Side-chain changes in a minibinder against a Bacillaceae core-binding domain protein

The target is a core-binding (CB) domain-containing protein from Bacillaceae, and the sequence used may represent only one domain. Its site is mostly helical, with leucines and isoleucines lying among polar and charged side chains. All structures and outcomes here are computed rather than measured, and real binding may differ.

Target sequence: MVRKYKTDPGYVTIPEANDIVRRMLRIVDKDDKTYYNKILEKAKHGAFGGKKYKKRMYQVRRKDIEQYAQELLKDQQLNLYDFEFTSNLNNVNKINNLHNIDSDTARNINSYLNYLKHFEIITEEAFQHGKRNLILLLELNKLAVNHHNSL

Starting minibinder, 94 residues: SMSIKEFYKEMDKMEDKIEKLKNEVRELRKKGASKEEVNKAYKKYKKAVKEFFEFAGDYMEEQIKKIKENGPSEESLDLLGFLPFGYLFKDFAL

Here is the predicted structure of the unmutated complex.
């Protein structure tokens, strides 16, 4: 990496700040500029200790950019969980009765229980009872299907 | 021995209790109550959720045993058609 501009100690240029954020979020495209303008506009308003170091060039504190990148990473991870959670919840709500339980539905319910346990929304004891309930519901479904087929 | 109608009525009572405890946690968070006070309320909520899952599981297990021993009945098969599955796995996010 070639550094073209000298900034104050502990400061980085806007292109360097964009690279820090890009690497933290694991964006492999080295030419990605998604956060470049966001960082620049915030720096113009004083965020990240933003100040000019040449004419219209800005510098920002490295530590503040690293913290910003960490918050973006947390938000990205939470958004991924929210998407998977919403998808799993929709699948669970579609089976308000047991007529159409299949392996994909059972897997989605299991994933939802794991999500609840992982984020400590339910206790370990409740989680174990939830897993037991899934098994019992699958057994009841099998018994109902077998009875129907014997009529 | 509990009918499916009595079972659903008891589940409704337990769900009402869970909803009240959930709302108590939410109100304490809104007021900026201490972490200890919020956690104490949240522990009551979590216990109620566990009791709800346990109750539903115990009833289902009993019904499965009856079906295996005595064969299916209309009431035991109606459990499969009318069990409010969403209640068992309802969104518990606070």

The binder's second helix runs along the target from Glu120 to Leu143. Its third helix lies by target Ala144 and His147, and its C-terminal loop reaches target Val92, Ile109 and Tyr112. Each variant is made from the working design, the best so far, and compared with it. Changed residues always belong to the binder.

With tyrosine in place of Phe53, aspartate in place of Pro72 and phenylalanine in place of Leu80, the interface is predicted to bind worse. In a shifted pose, Tyr53 keeps the old contacts with target Ala126, His129, Gly130 and Asn133. Asp72 loses the proline's contact with target His147, and Phe80, in the third helix, retains target Leu140 but not Leu98, Asn141 or Ala144. These losses probably outweigh a new hydrogen bond from binder Tyr42 to the backbone of target Glu120.

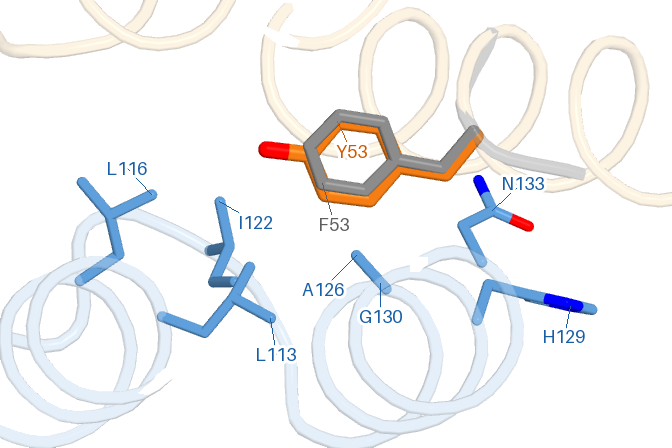
Tyrosine in place of Phe53 near target Ala126, His129, Gly130 and Asn133, with the old side chain gray, the new one orange and target residues blue. Only one of the repeated predictions is pictured each time, with dashes for its possible hydrogen bonds; the description keeps to bonds found in a majority of the models.

Leucine in place of Gly57, with serine in place of Leu80, presumably makes the binder far inferior to the working design. No reliable placement on the target emerges. Gly57 makes a backbone hydrogen bond with target Asn133, a close approach that leucine may obstruct, while serine offers little to the nonpolar Leu98 and Leu140 of the target.

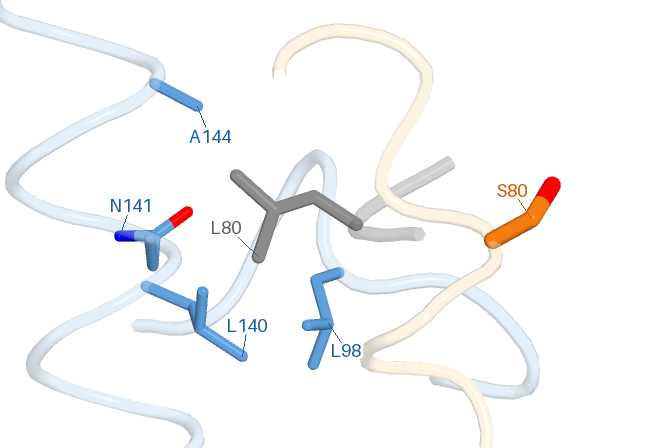
Serine in place of Leu80, with target Leu98, Leu140, Asn141 and Ala144.

If the binder takes threonine in place of Phe53, tryptophan in place of Met60 and phenylalanine in place of Ile64, the complex is expected to form much less readily. Its geometry becomes uncertain. Met60 and Ile64, a helical turn apart, share target Leu136 and Leu140. Aromatic rings may crowd this patch, while threonine leaves the surface around target His129 less covered.

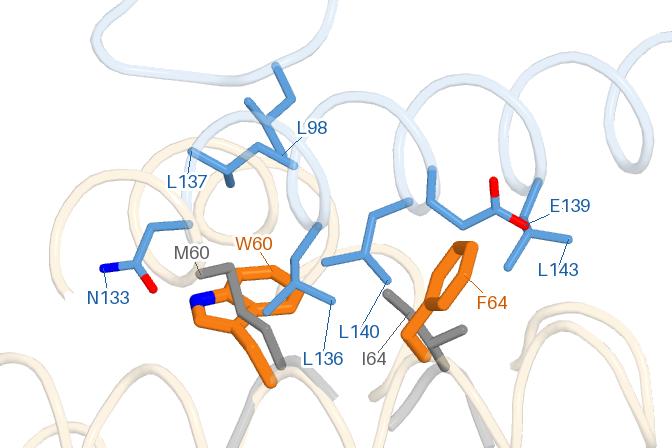
Tryptophan in place of Met60 and phenylalanine in place of Ile64, with target Leu136, Leu137, Leu140 and Leu143.

Given valine in place of Ile67 and alanine in place of Gly86, the variant is expected to fall far short of the working design. No dependable complex is modelled. Ile67 rests on target Leu143, and Gly86 only grazes target Asn93 and Asn96. Such modest contacts hardly explain the result, though the loop may need a backbone conformation that favors glycine.

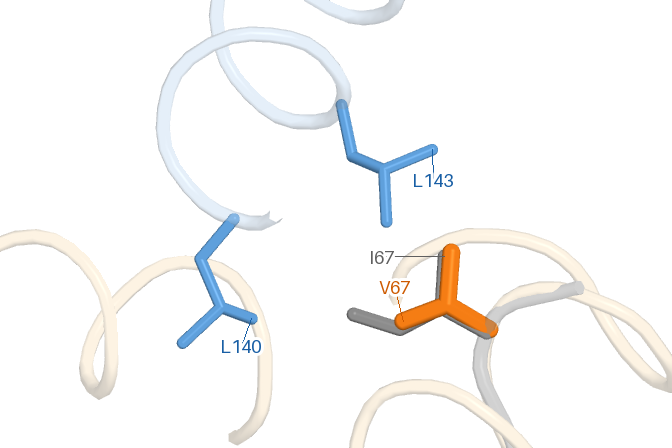
Valine in place of Ile67, with target Leu140 and Leu143.

For isoleucine in place of Lys46 and phenylalanine in place of Val49, predicted binding moves sharply downward. The binder's position is left unresolved. Lys46 donates a hydrogen bond to the backbone of target Glu120, which an isoleucine side chain cannot do. Val49 just reaches target Ile122, where a ring may not fit.

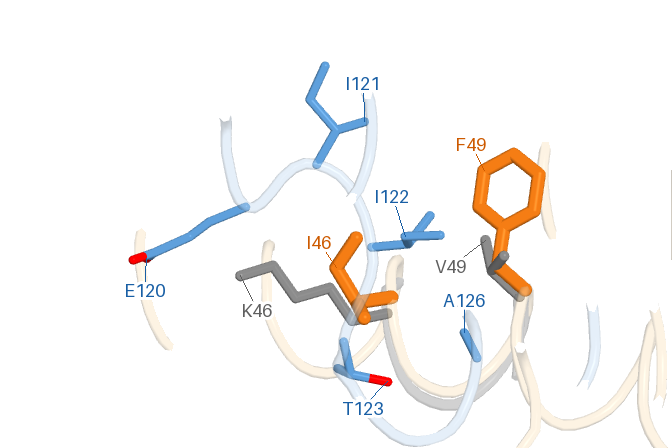
Isoleucine in place of Lys46 and phenylalanine in place of Val49, with target Glu120, Ile122 and Thr123.

Glutamine in place of Met60, phenylalanine in place of Leu80 and tryptophan in place of Phe85 are together predicted to impair binding severely. The variant has no convincing docked position. Glutamine puts a polar amide where methionine meets target Leu136, Leu137 and Leu140. The larger rings may also fit poorly, including tryptophan where Phe85 lies against target Ile95, Ile101 and Ile109.

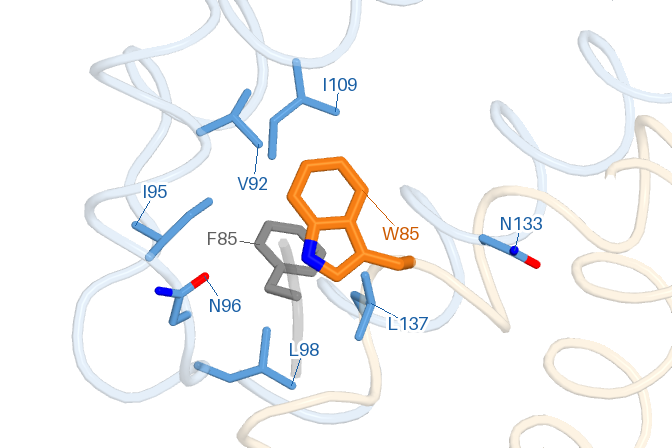
Tryptophan in place of Phe85, with target Val92, Ile95, Ile109 and Leu137.

With valine in place of Ile64 and lysine in place of Phe89, the modelled interface binds about as well as before. Val64 keeps target Glu139 and Leu140 but loses Leu136 and Leu143. Lys89 holds none of the ring's contacts with target Val92, Ile109, Tyr112 and Leu137. The pose shifts, binder Met60 leaves target Leu137, and binder Glu54 gains a backbone hydrogen bond with target Arg132. The contacts do not explain why so much lost packing costs so little, and the working design stays.

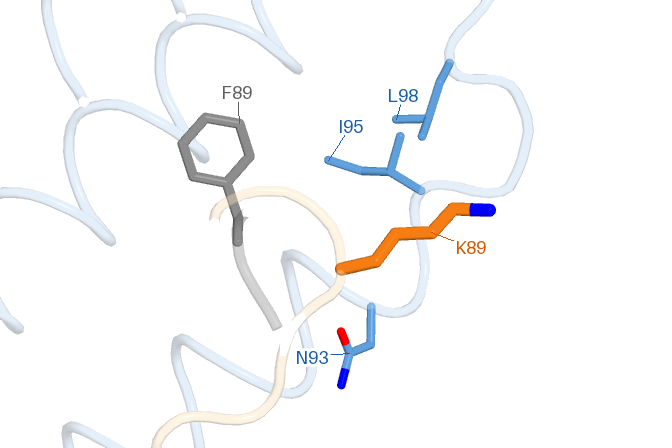
Lysine in place of Phe89, with target Asn93, Ile95 and Leu98.

Tyrosine in place of Glu54, leucine in place of Ala56 and asparagine in place of Leu80 presumably make an inferior binder. The modelled arrangement is unreliable. Glu54 lies against target His129 and Ala56 skims target Asn133, so added bulk could hold the second helix away. Asparagine also brings polarity to a largely nonpolar contact.

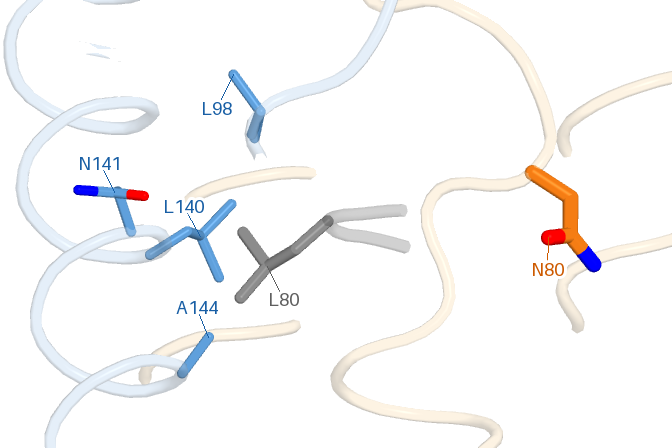
Asparagine in place of Leu80, with target Leu98, Leu140, Asn141 and Ala144.

If serine stands in place of Glu54, Gly57 and Ile64 alike, the complex is predicted to form far less readily. No clear binding geometry results. Serine covers less of target His129 than glutamate, adds a side chain beside target Asn133, and removes nonpolar surface facing the target's leucines. It also favors helices only weakly, so the second helix itself may suffer.

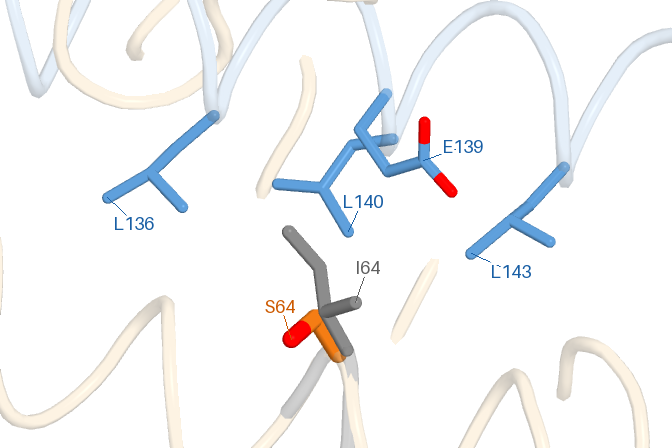
Serine in place of Ile64, with target Leu136, Glu139, Leu140 and Leu143.

Given valine in place of Glu61, leucine in place of Ile64 and glycine in place of Leu77, the variant is expected to trail the working design by a wide margin. Its placement is doubtful. Valine cannot keep Glu61's salt bridge with target Arg132, and glycine removes the side chain lying on target Ala144 and His147. These losses could suffice, so the conservative Leu64 cannot be judged separately.

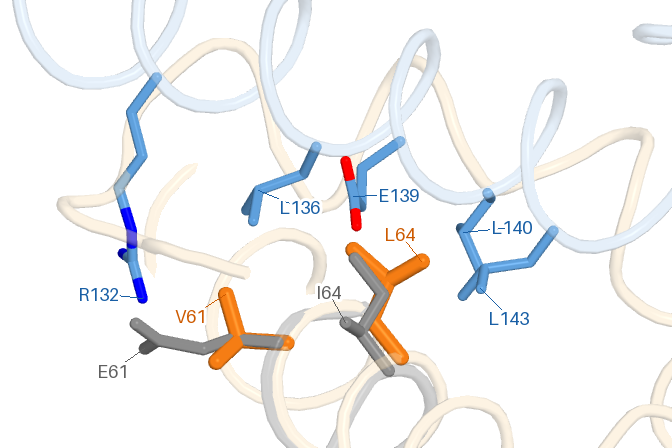
Leucine in place of Ile64 and valine in place of Glu61, with target Arg132, Leu136 and Leu140.

With tryptophan in place of Phe53 and proline in place of Ile64, computed binding falls steeply. No trustworthy pose is found. Proline lacks the amide hydrogen needed within a helix and may kink it opposite target Leu136 and Leu140. Tryptophan may also be too large for the space over target Ala126 and Gly130.

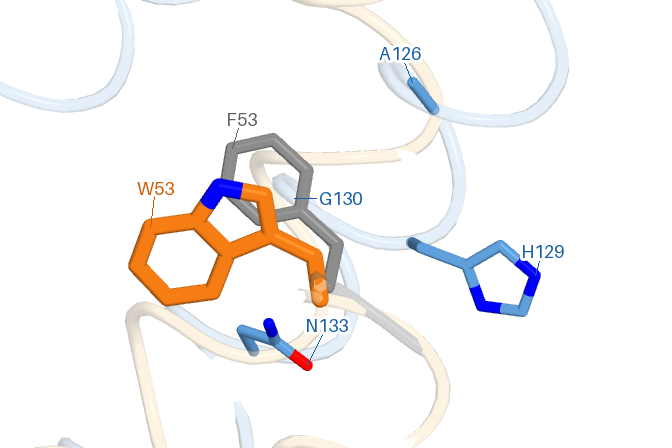
Tryptophan in place of Phe53, with target Ala126, His129, Gly130 and Asn133.

Glutamine in place of Phe53, with tryptophan in place of Phe92, is predicted to impair binding greatly. The complex is poorly defined. Glutamine lacks the flat ring that covers target Ala126, His129 and Gly130. Phe92, in the loop, only brushes target Tyr112, Leu116 and Ile121, and a bulkier ring is not necessarily a better fit there.

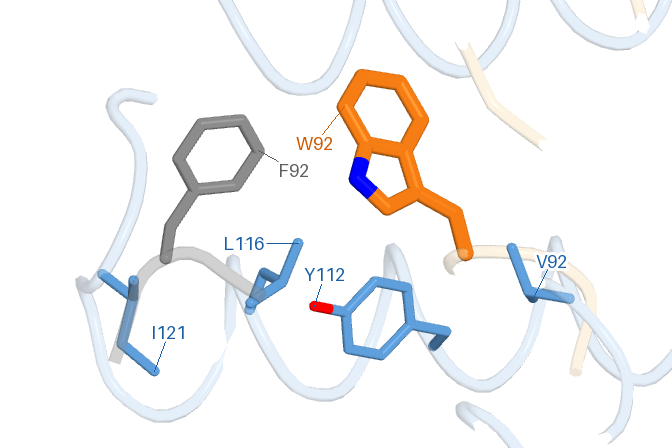
Tryptophan in place of Phe92, with target Tyr112, Leu116 and Ile121.

With isoleucine in place of Leu83 and asparagine in place of Pro84, the interface is predicted to bind better. Neither original loop residue has a lasting target contact, and afterwards only Ile83 lightly touches target Leu137 and Leu140. Farther along, binder Phe89 gains contact with target Asn133, and binder Phe92 a backbone hydrogen bond with target Tyr112. The benefit may therefore be indirect, perhaps from a loop that settles differently without proline. This variant becomes the working design.

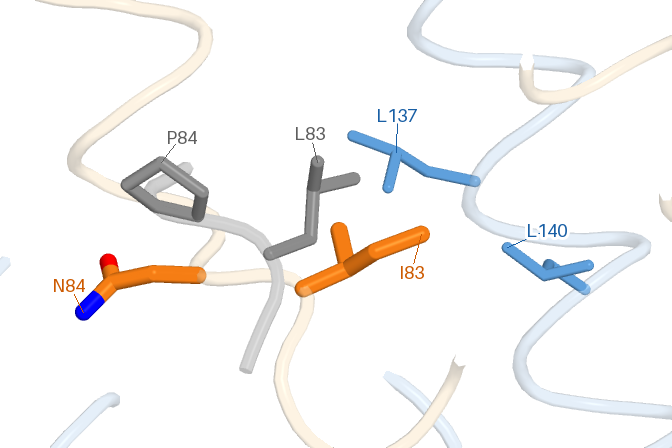
Isoleucine in place of Leu83 and asparagine in place of Pro84, with target Leu137 and Leu140.

Glutamate in place of Asp78, methionine in place of Lys90 and tyrosine in place of Phe92 presumably make the binder superior to the working design. Position 78 stays clear of the target, and Met90 keeps the lysine's backbone hydrogen bond with target Tyr112. Tyr92 trades its own such bond for packing against target Tyr112 and Leu116, and binder Phe89 also meets Tyr112. This aromatic and nonpolar packing plausibly outweighs lost contacts with target Leu113, Ile121 and Asn133. All three changes are carried forward.

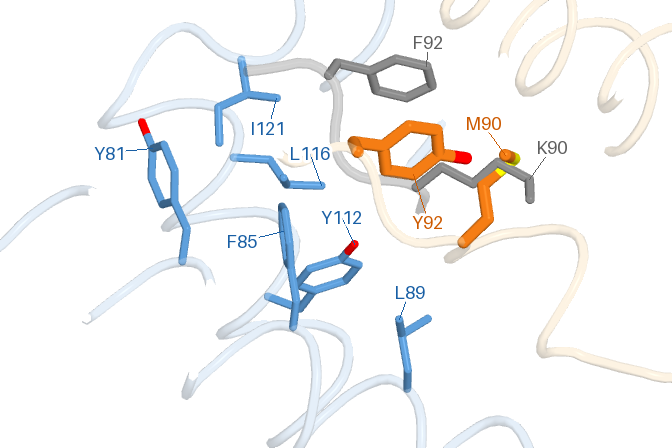
Tyrosine in place of Phe92 and methionine in place of Lys90, with target Tyr112, Leu116 and Ile121.

If the binder takes lysine in place of Tyr8 and glutamate in place of Phe85, the complex is expected to form much less readily. Phe85 sits against target Ile101 and Leu137, whereas Glu85 merely grazes target Asn93. As the pose shifts, binder Met90 swaps its bond with target Tyr112 for contact with Ile109, and binder Tyr92 leaves target Leu116. A charge probably suits this nonpolar patch poorly, although Lys8, off the interface in the first helix, could also disturb the fold.

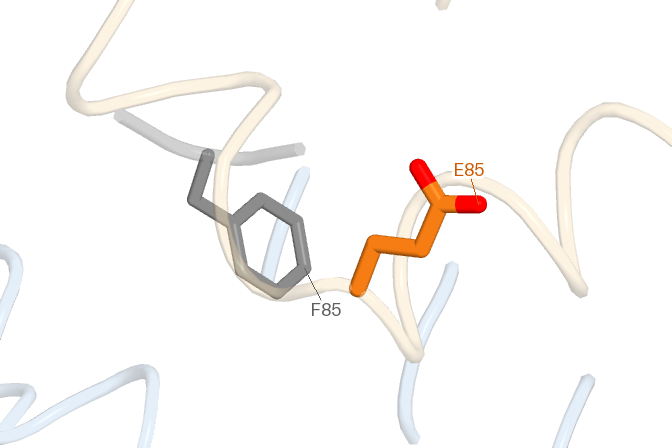
Glutamate in place of Phe85, with no target residue near enough to be drawn.

Given aspartate in place of Glu54 and tyrosine in place of Asp91, the variant is expected to fall well below the working design. It cannot be placed with confidence. Aspartate keeps the charge but has less reach toward target His129 and suits a helix less. Asp91 scarcely meets target Tyr112, so the contacts say little about why the loss is so large.

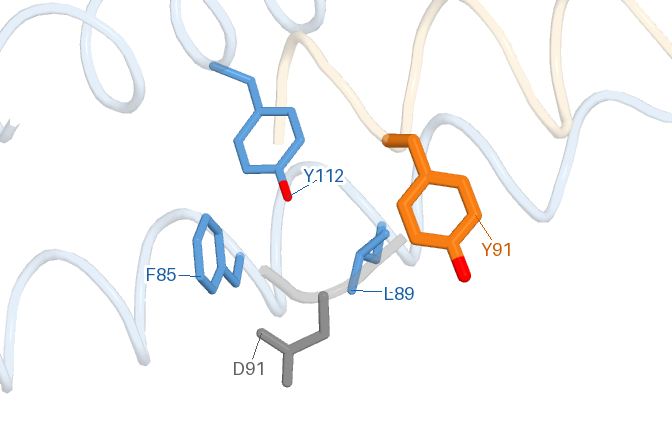
Tyrosine in place of Asp91, with target Phe85, Leu89 and Tyr112.

For glutamate in place of Lys50 and methionine in place of Glu61, predicted binding drops sharply. No settled arrangement appears. In the working design, Lys50 forms a salt bridge with target Glu125 and Glu61 with target Arg132. The first pairing becomes potentially repulsive and the second loses its charge, which suggests that charge matching helps position the second helix.

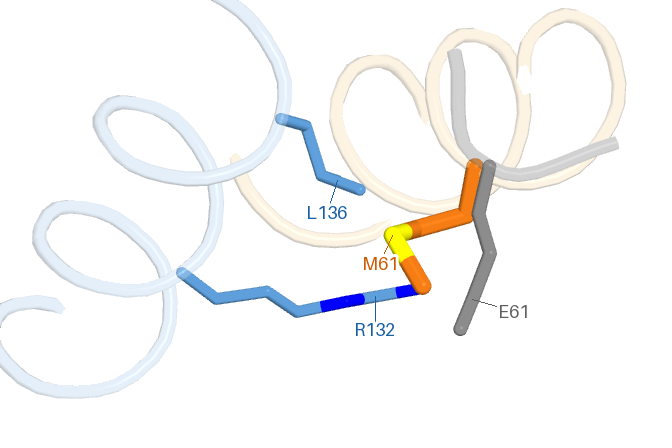
Methionine in place of Glu61, with target Arg132 and Leu136.

Glutamate in place of Tyr42, with asparagine in place of Ala93, probably improves predicted binding. Glu42 gives up the tyrosine's hydrogen bond to the backbone of target Glu120. Ala93 has no stable target contact, but Asn93 lies against target Tyr115 and hydrogen bonds to it through a polar group that is plausibly its amide. Binder Tyr92 regains a backbone bond with target Tyr112, while binder Leu80 and Phe89 lose target Leu140 and Tyr112, respectively. Better anchoring of the tail may explain the gain, and both changes are kept.

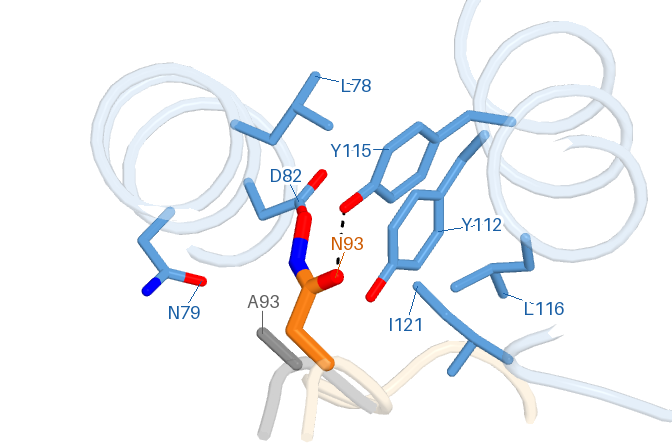
Asparagine in place of Ala93, with target Tyr112, Tyr115 and Leu116.

This variant is the best overall, with a confidently modelled interface and predicted binding far better than at the start. It carries Glu42, Glu78, Ile83, Asn84, Met90, Tyr92 and Asn93.

Final sequence: SMSIKEFYKEMDKMEDKIEKLKNEVRELRKKGASKEEVNKAEKKYKKAVKEFFEFAGDYMEEQIKKIKENGPSEESLELLGFINFGYLFMDYNL

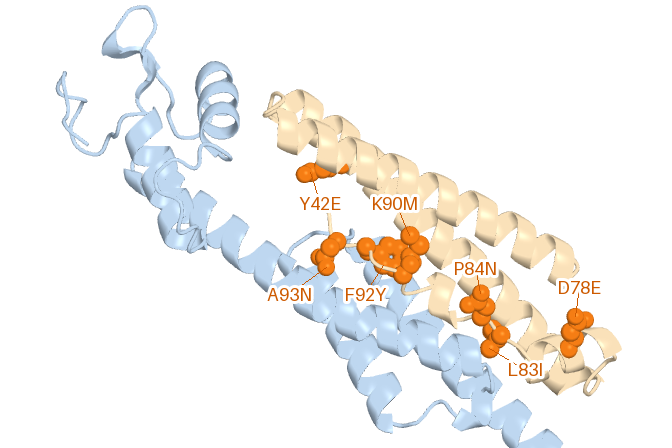
The whole final complex, with the target pale blue, the binder pale orange and side chains that differ from the start as orange spheres.

Because the changes come in groups, preferences at single positions remain inferences. The predictions favor keeping the contact face of the binder's second helix. It offers a phenylalanine-sized ring at 53 over target Ala126 and Gly130, glycine at 57 beside target Asn133, and medium nonpolar side chains at 60, 64 and 67 for target Leu136, Leu140 and Leu143, with valine tolerated at 64. Around these, binder Lys46 bonds to the backbone of target Glu120, Lys50 faces target Glu125, Asp58 and Glu61 pair with target Arg132, and Lys68 pairs with target Glu139.

Beyond that helix, the predictions favor leucines at binder 77 and 80, isoleucine at 83 for target Leu98 and Leu140, and phenylalanine at 85 for target Val92, Ile101 and Leu137, while position 89 appears more forgiving. The predicted gains all involve the C-terminal loop, where tyrosine at 92 covers target Tyr112 and Leu116, and asparagine at 93 reaches target Tyr115. They argue against polar or charged groups at 60, 80 and 85, tryptophan at the tested contacts, proline within the second helix, and removal of the charges facing target Glu125 and Arg132.